# Mutating a helical minibinder against a DUF4376 domain-containing protein

The target was a DUF4376 domain-containing protein, or possibly one domain of it. Its binding site was a largely helical surface, with hydrophobic side chains bordered by charged ones and a short loop.

Target sequence: MKYFKNPTGEVYAFEADGSQDDLITDEFVAMTSDEIDRHINPQNYLSDEEKEQLRLAQFKSLTRRQLKLALLENNLLETVEQTINVIEDPIMKTRIQIEYNESERFERTNESVQFMLGILNLSTEQVDDLWQYAMTL

The starting design was a 73-residue minibinder that faced this site with helices 1 and 3.

Starting sequence: NRERRRRFNYDLGTSLARSLLRKFRNDPRLYRRLQDLLYAFQRSRDDDEFYRRMRKLMQFIHELIQELARRQQ

This is the structural model for those sequences.
Amino acid sequence: MKYFKNPTGEVYAFEADGSQDDLITDEFVAMTSDEIDRHINPQNYLSDEEKEQLRLAQFKSLTRRQLKLALLENNLLETVEQTINVIEDPIMKTRIQIEYNESERFERTNESVQFMLGILNLSTEQVDDLWQYAMTL
Amino acid sequence: NRERRRRFNYDLGTSLARSLLRKFRNDPRLYRRLQDLLYAFQRSRDDDEFYRRMRKLMQFIHELIQELARRQQ
């Protein structure tokens, strides 16, 4: 395959044998080797945030019981509940209370979960260990 | 997904920080520190800057939550 971009940056792939060369108008620009590799292998060019979200997706969800017991045993449960209590915006507070109290399961990738774990001032390794410990409960 | 996640974090972080600003209005050093962190967080140019500043803000919010618990004892 030979690779080109049109003026709007859209990628087009044509047969390398020249059988489609009449479709390659003057508006197309040949892609560099690096541009081609990024297009063919996007998994090798993920941002740090995208890599982290894929890593986090490998963790199993926790039940509400598992999460709350793990927080309690690590002396973090009161901190989480106090943080929710501090929220003065009634719509935001109610939303977070519903998610915390009514969710049956908690996903490691969920934005509310990640925010609340971030408030606990734990390293990435400590959060991983907490989550893995909770899975045993 | 990316935009929605960032907006959620922005709204929640802003709400928490504003609540704590009110609770610490009589402590100028903590108030000023929180205000500076909130300002930087709200004016992030891209996602990398946003999440980096969010982590700094969350770390200080954690310290303030601990301080509130200690003052109520």
């Amino acid at each position: 395959m030979k690779y080109f971009k049109n003026p709007t940056g859209e990628v087009y792939a044509f047969e390398a044998d020249g059988s489609q060369d009449d479709l390659i108008t003057d508006e197309f620009v040949a892609m560099t080797s690096d541009e081609i590799d990024r297009h063919i292998n996007p998994q090798n060019y993920l941002s740090d945030e995208e890599k982290e979200q894929l890593r986090l997706a490998q963790f199993k969800s926790l039940t509400r019981r598992q999460l709350k017991l793990a927080l309690l045993e690590n002396n973090l449960l009161e901190t989480v509940e106090q943080t929710i209590n501090v929220i003065e915006d009634p719509i935001m507070k109610t939303r977070i209370q519903i998610e915390y109290n009514e969710s049956e399961r908690f996903e490691r990738t969920n934005e509310s979960v990640q925010f609340m774990l971030g408030i606990l001032n734990l390293s990435t390794e400590q959060v991983d260990d907490l989550w893995q410990y909770a899975m045993t409960l | 997904n990316r935009e929605r996640r960032r907006r959620f974090n922005y709204d929640l972080g802003t709400s928490l920080a504003r609540s704590l600003l009110r609770k610490f209005r009589n402590d100028p050093r903590l108030y000023r520190r929180l205000q500076d962190l909130l300002y930087a967080f709200q004016r992030s140019r891209d996602d990398d800057e946003f999440y980096r500043r969010m982590r700094k803000l969350m770390q200080f919010i954690h310290e303030l939550i601990q301080e509130l618990a200690r003052r109520q004892q």

All structures and binding effects described here were computed, not measured. Each round mutated the best design so far, called the template, and was compared with it. Mutations always refer to the binder.

## Round 1: S19W

The S19W variant was predicted to lose much of its affinity, and the template was kept. Binder Ser19, in helix 1, had hydrogen-bonded to the backbone of target Val86 and Glu88. The variant could not be placed reliably on the target, perhaps because an indole is too large to sit so near that backbone.

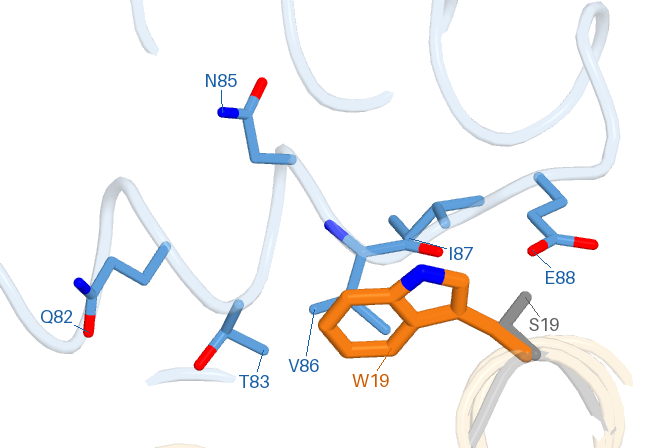
S19W overlaid on the template's pose near target Val86, Ile87 and Glu88, with the old side chain gray, the new one orange and target residues blue. Each close-up shows one of several predicted models, with close polar atoms joined by dashes; some don't hold up in repeat predictions, and the text doesn't count them.

## Round 2: H62T/Q66W

Modeling suggested that H62T/Q66W, in helix 3, sharply reduced affinity, so neither mutation was kept. Binder His62 had rested against target Ile119, Leu120 and Asn121, whereas the shorter threonine retained only the hydrogen bond to the Ile119 backbone. Tryptophan replaced a hydrogen bond from binder Gln66 to target Thr79 with a glancing contact. Either loss could have contributed.

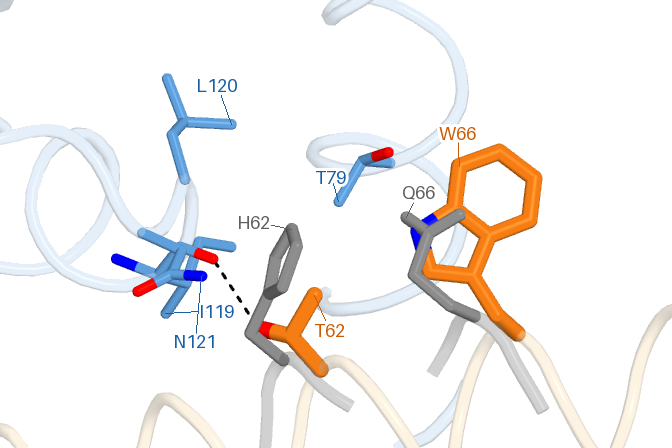
H62T/Q66W near target Thr79, Ile119, Leu120 and Asn121.

## Round 3: L12F/L16K

The L12F/L16K variant was expected to bind far worse and was discarded. In helix 1, binder Leu12 had contacted target Met92, Ile96 and Phe115, and Leu16 had contacted target Thr83, Ile87 and Phe115. No reliable complex emerged. Burying a lysine among these mostly nonpolar groups would be costly, although the larger ring at position 12 may also have interfered.

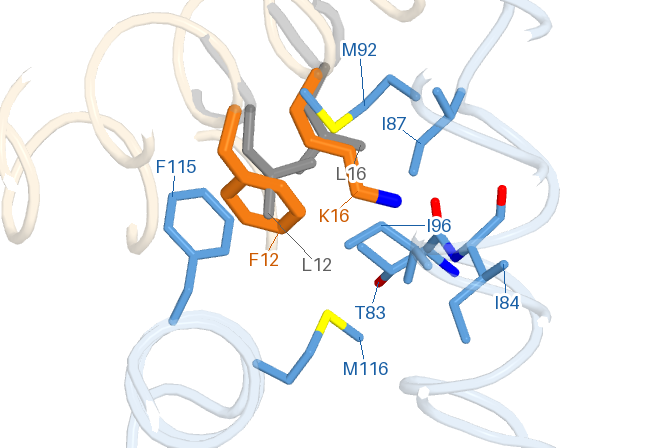
L12F/L16K overlaid on the template's pose near target Ile87, Met92, Ile96 and Phe115.

## Round 4: R2K/F8E

The R2K/F8E variant was predicted to lose considerable affinity, leaving the template unchanged. Lysine did not preserve the salt bridge from binder Arg2 to target Glu50. Further along helix 1, Phe8 had lain against target Arg95, Ile96, Glu111 and Ser112. Glutamate gave up that packing and put a negative charge beside Glu111, a plausible source of repulsion.

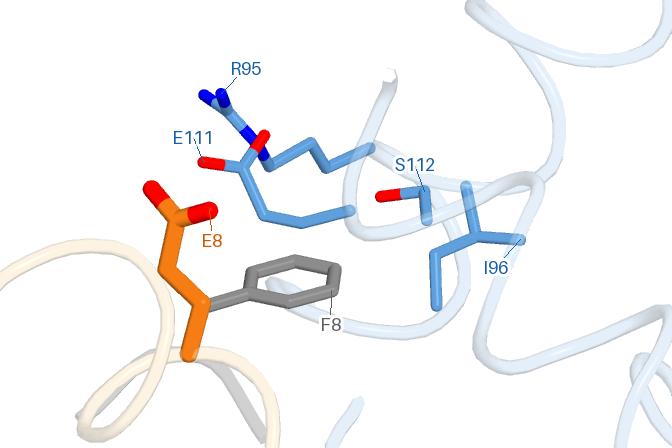
F8E near target Arg95, Ile96, Glu111 and Ser112.

## Round 5: H62K

Modeling indicated a large drop in affinity upon H62K, which was rejected. Lysine still reached target Leu120 and Asn121, but it no longer packed against Ile119, and its hydrogen bond went to the Leu120 backbone. Binder Gln66 also lost its bond to target Thr79. Neither threonine nor lysine had reproduced the fit of the imidazole against Ile119, suggesting that the ring mattered.

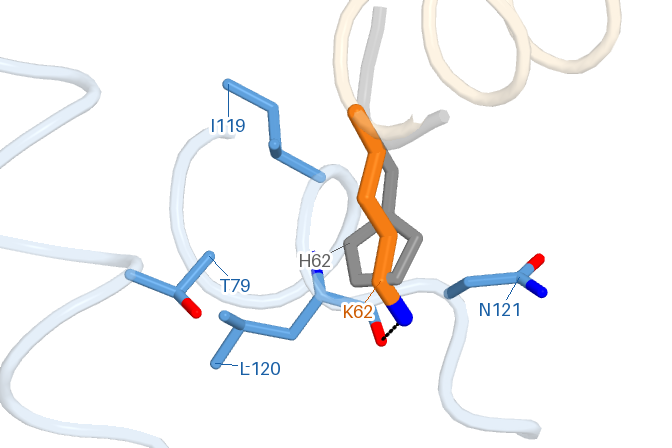
H62K near target Ile119, Leu120 and Asn121.

## Round 6: S19F/K23R

The S19F/K23R variant probably bound far worse, according to the prediction, and was set aside. Binder Ser19 and Lys23, a helical turn apart, had both touched target Val86. As with S19W, no dependable pose was found. Crowding by a ring at position 19 would explain both results, though the arginine's effect was not isolated.

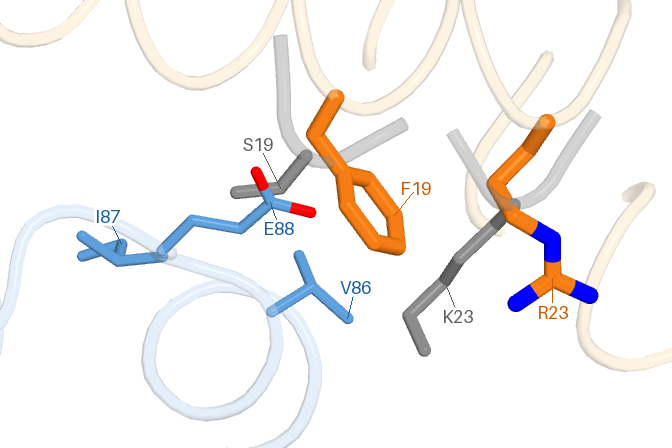
S19F/K23R overlaid on the template's pose near target Val86, Ile87 and Glu88.

## Round 7: R2A/L16I

The R2A/L16I variant was predicted to gain affinity and became the template. Alanine removed the salt bridge to target Glu50, which was therefore apparently dispensable. Binder Ile16 kept contact with target Ile87 and Phe115 but left Thr83. Nearby, binder Leu12 exchanged target Ile96 for Ile87, and binder Ser15 gained a hydrogen bond to the target Glu88 backbone, while binder Ser19 lost one. The branched isoleucine may have reseated helix 1, but neither mutation was tested alone.

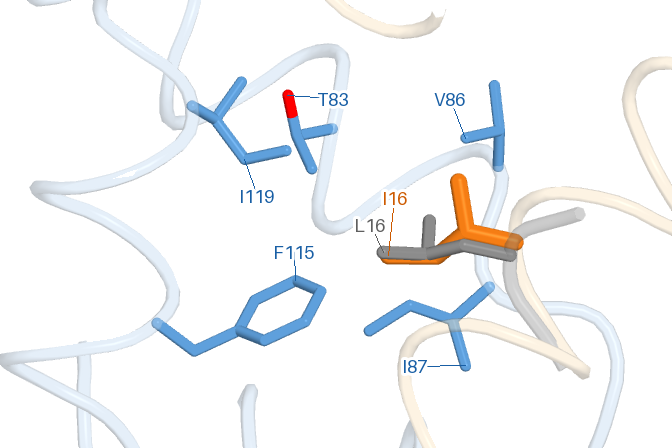
L16I near target Thr83, Ile87 and Phe115.

## Round 8: R71L

Modeling suggested that the binder retained its affinity upon R71L, and the template stood. Neither arginine nor leucine made a lasting target contact from this position near the end of helix 3, consistent with the neutral result.

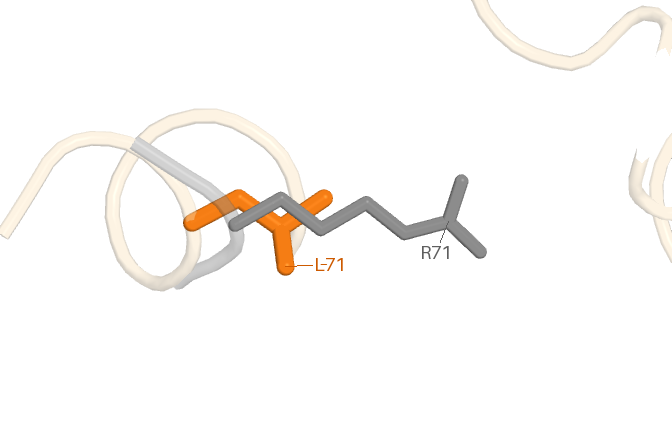
R71L, with no target residue close enough to be drawn.

## Round 9: F8L/Y51I

The F8L/Y51I variant was expected to bind much more weakly and was dropped. Leucine at binder position 8 still touched target Glu111 and Ser112 but no longer reached Ile96. In helix 3, Tyr51 had lain against target Glu49, whereas isoleucine made no stable contact. Both mutations removed an aromatic ring from the interface, and their costs could not be separated.

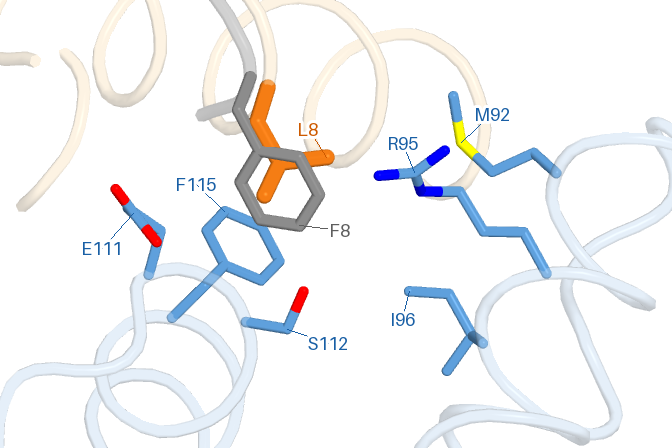
F8L near target Ile96, Glu111 and Ser112.

## Round 10: F8D/S15N

The F8D/S15N variant was predicted to suffer a large loss of affinity and was not kept. Aspartate, like glutamate earlier, replaced the packing of binder Phe8 with a likely repulsion from target Glu111. In the same helix, Asn15 touched target Met92 but lacked the serine's hydrogen bonds to the backbone of target Glu88 and Asp89.

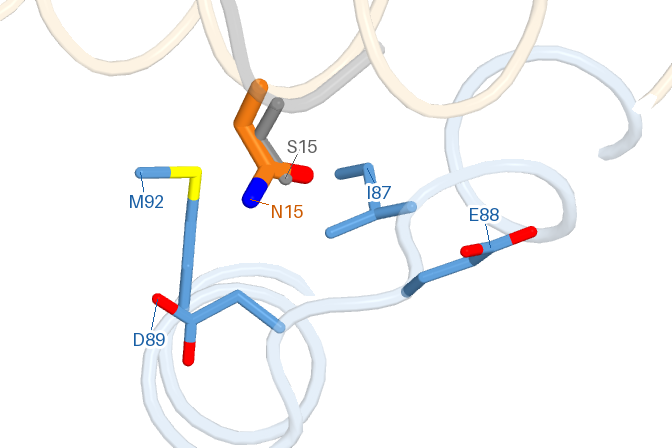
S15N near target Glu88, Asp89 and Met92.

## Round 11: M58Q

Modeling suggested that the binder gained affinity upon M58Q, which was carried into the template. Like methionine, glutamine in helix 3 packed against target Phe115, Gly118 and Ile119, and its amide added a hydrogen bond to the Phe115 backbone. Binder Met54 also came into contact with target Phe115. This single mutation probably helped by supplying a polar bond without sacrificing packing.

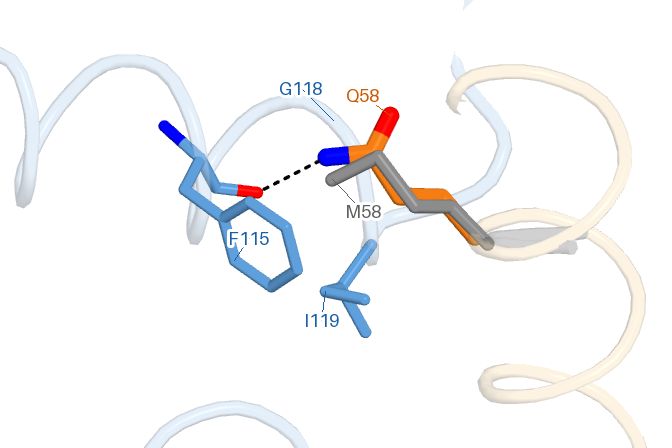
M58Q near target Phe115, Gly118 and Ile119.

## Round 12: R4M/I16M

The R4M/I16M variant probably bound far worse, judging from the model, and the template was retained. Binder Arg4 had only grazed target Glu111, and methionine there made no lasting contact. Binder Met16 added target Thr83, Val86 and Ile119 to the isoleucine's partners, while binder Lys23 lost target Val86. The contacts did not readily explain so large a decline.

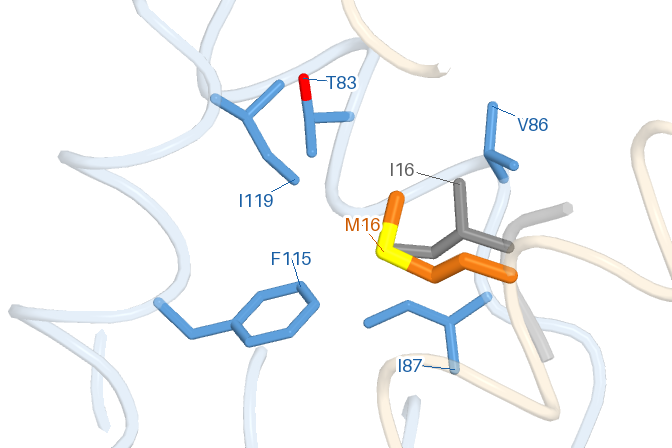
I16M near target Thr83, Val86, Ile87, Phe115 and Ile119.

## Round 13: I16F/Q58L

The I16F/Q58L variant was predicted to lose substantial affinity and was rejected. Binder Phe16 reached the same broad set of residues as methionine had, but binder Phe8 lost target Met92 and Ile96, and binder Leu12 lost target Ile87. A longer or bulkier residue at position 16 may have disturbed the seating of helix 1. Binder Leu58 preserved the glutamine's packing but could not form its hydrogen bond.

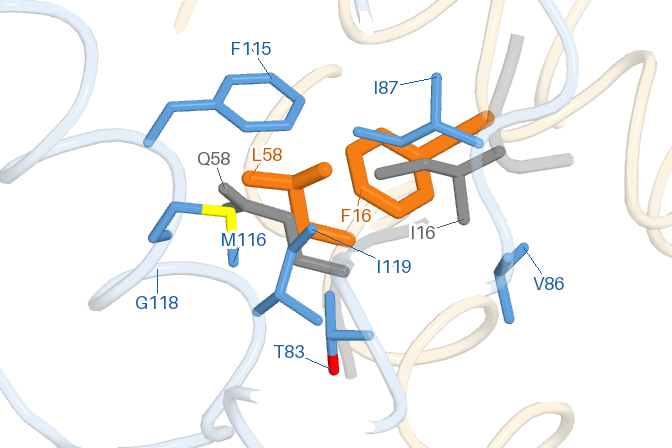
I16F/Q58L near target Ile87, Phe115, Gly118 and Ile119.

## Round 14: G13E/Y51R

Modeling pointed to a steep fall in affinity upon G13E/Y51R, so the template remained. Glutamate in helix 1, like the glycine it replaced, only brushed target Phe115, but it brought a charge near that nonpolar ring. Binder Arg51 lost the tyrosine's contact with target Glu49 and scarcely reached Asp48. Both replacements of Tyr51 had now accompanied large losses, though each came with another mutation.

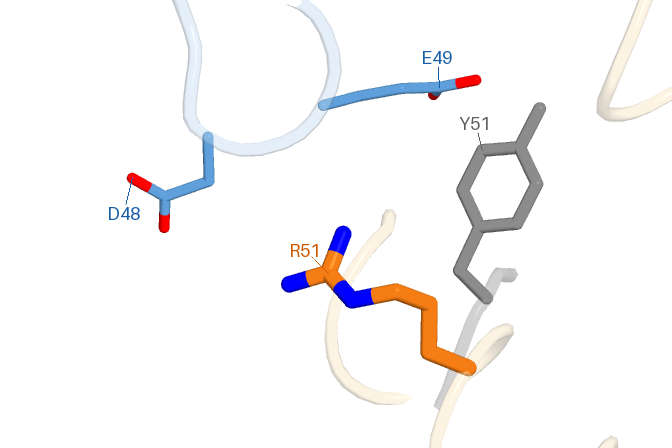
Y51R near target Asp48 and Glu49.

## Round 15: L12I/G13I

The L12I/G13I variant was expected to bind about equally well and was not adopted. Binder Ile12 kept the leucine's contacts with target Ile87, Met92 and Phe115 and added Ile96, while binder Ile13 packed against Phe115. These gains may have been offset as binder Phe8 lost target Met92 and Arg95, and binder Met54 lost target Phe115.

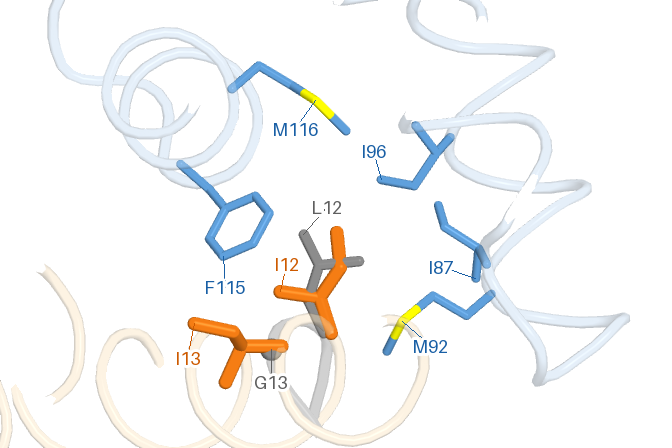
L12I/G13I near target Ile87, Met92, Ile96 and Phe115.

## Round 16: N9F/S19G

The N9F/S19G variant was predicted to gain affinity and became the template. Binder Asn9, in helix 1, had only skimmed the target, whereas phenylalanine lay against target Glu111, Gln114 and Phe115. Glycine gave up the serine's hydrogen bond to the target Val86 backbone, but binder Ser15 gained a main-chain hydrogen bond with target Glu88, and binder Arg6 formed a salt bridge with target Glu49. Added aromatic packing and a closer approach to the loop could both have helped.

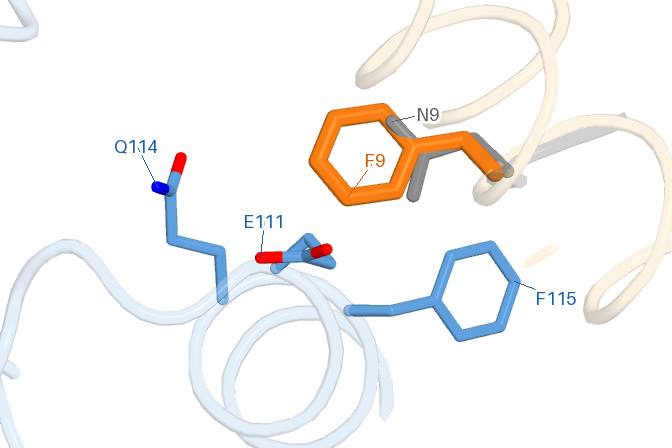
N9F near target Glu111, Gln114 and Phe115.

## Round 17: F8H

Modeling suggested that affinity was preserved upon F8H, and the template was kept. Histidine lost the phenylalanine's contacts with target Met92 and Arg95, but still packed against Glu111 and hydrogen-bonded to Ser112. A flat ring without negative charge seemed sufficient here, with the polar bond perhaps compensating for reduced packing.

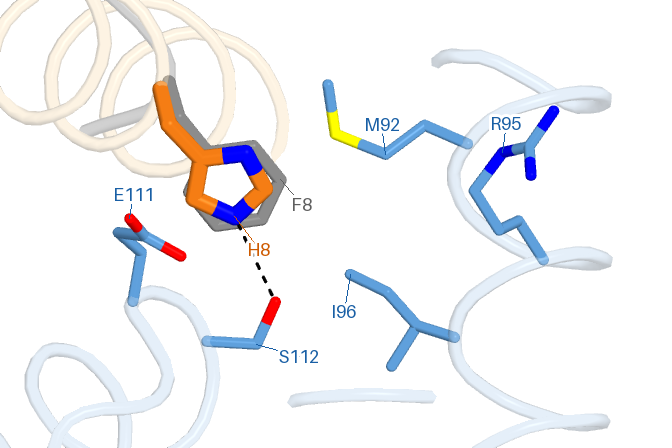
F8H near target Met92, Arg95, Glu111 and Ser112.

## Round 18: S15E/I61W

The S15E/I61W variant probably bound worse, by the prediction, and was discarded. Binder Glu15 kept the main-chain bond with target Glu88 but lost the serine's other bond to that backbone, and it placed an acid against target Asp89. In helix 3, Trp61 added target Phe115 to the isoleucine's contact with Ile119. Charge repulsion or the indole's bulk may have outweighed this gain.

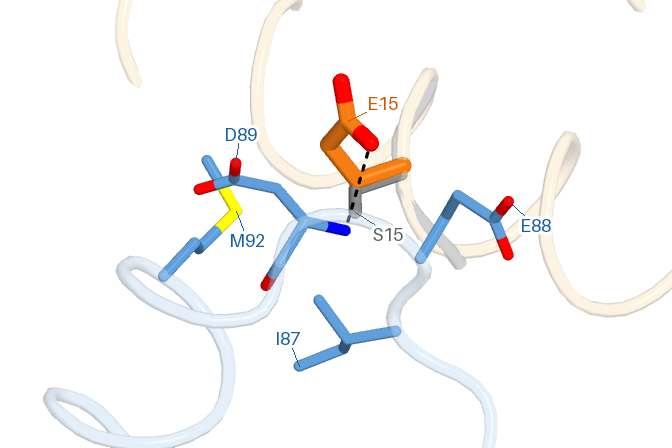
S15E near target Glu88, Asp89 and Met92.

## Round 19: A2Q/I61V

The A2Q/I61V variant was predicted to keep the template's affinity and did not replace it. Binder Gln2, like alanine, hardly touched the target, and binder Val61 still packed against target Ile119. Binder Arg5 and Arg6 lost their salt bridges with target Glu49, possibly balanced by new hydrogen bonds from Arg5 to target Gln53 and the Thr109 backbone.

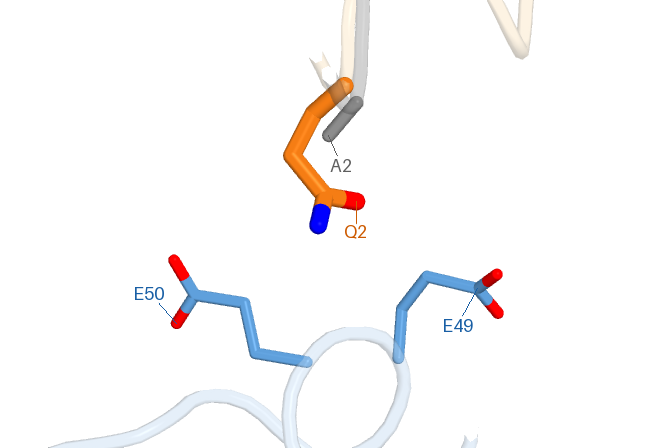
A2Q near target Glu49 and Glu50.

## The final design and what the target favors

The best design was the template from round 16, carrying R2A/N9F/L16I/S19G/M58Q. Its interface was modeled with confidence, and it was predicted to bind far better than the starting design.

Final sequence: NAERRRRFFYDLGTSIARGLLRKFRNDPRLYRRLQDLLYAFQRSRDDDEFYRRMRKLQQFIHELIQELARRQQ

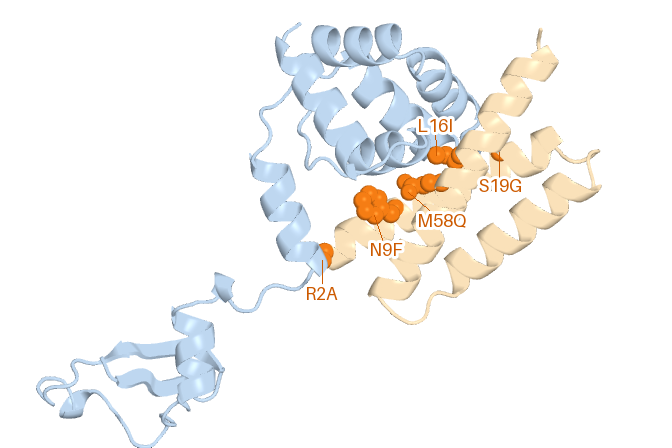
The final complex, with the target pale blue, the binder pale orange and the side chains that differ from the start shown as orange spheres.

The predictions favored a nonpolar core on helix 1 covering target Ile87, Met92, Ile96 and Phe115, with leucine or isoleucine at binder positions 12 and 16. Phenylalanine or histidine suited position 8, and the best design placed a second ring at position 9. Beside the target's Glu88 loop, they favored small residues: serine at 15 and glycine or serine at 19.

On helix 3, the predictions favored binder Gln58 and His62, which combined packing with hydrogen bonds to the backbone of target Phe115 and Ile119. Isoleucine or valine served at position 61, and Tyr51 appeared worth keeping against target Glu49. Positions 2 and 71 seemed to need no target contact.

The predictions argued against rings at binder position 19, lysine or threonine at 62, acids at 8 or 15, and lysine, methionine or phenylalanine at 16, although most of these were tested only alongside another mutation.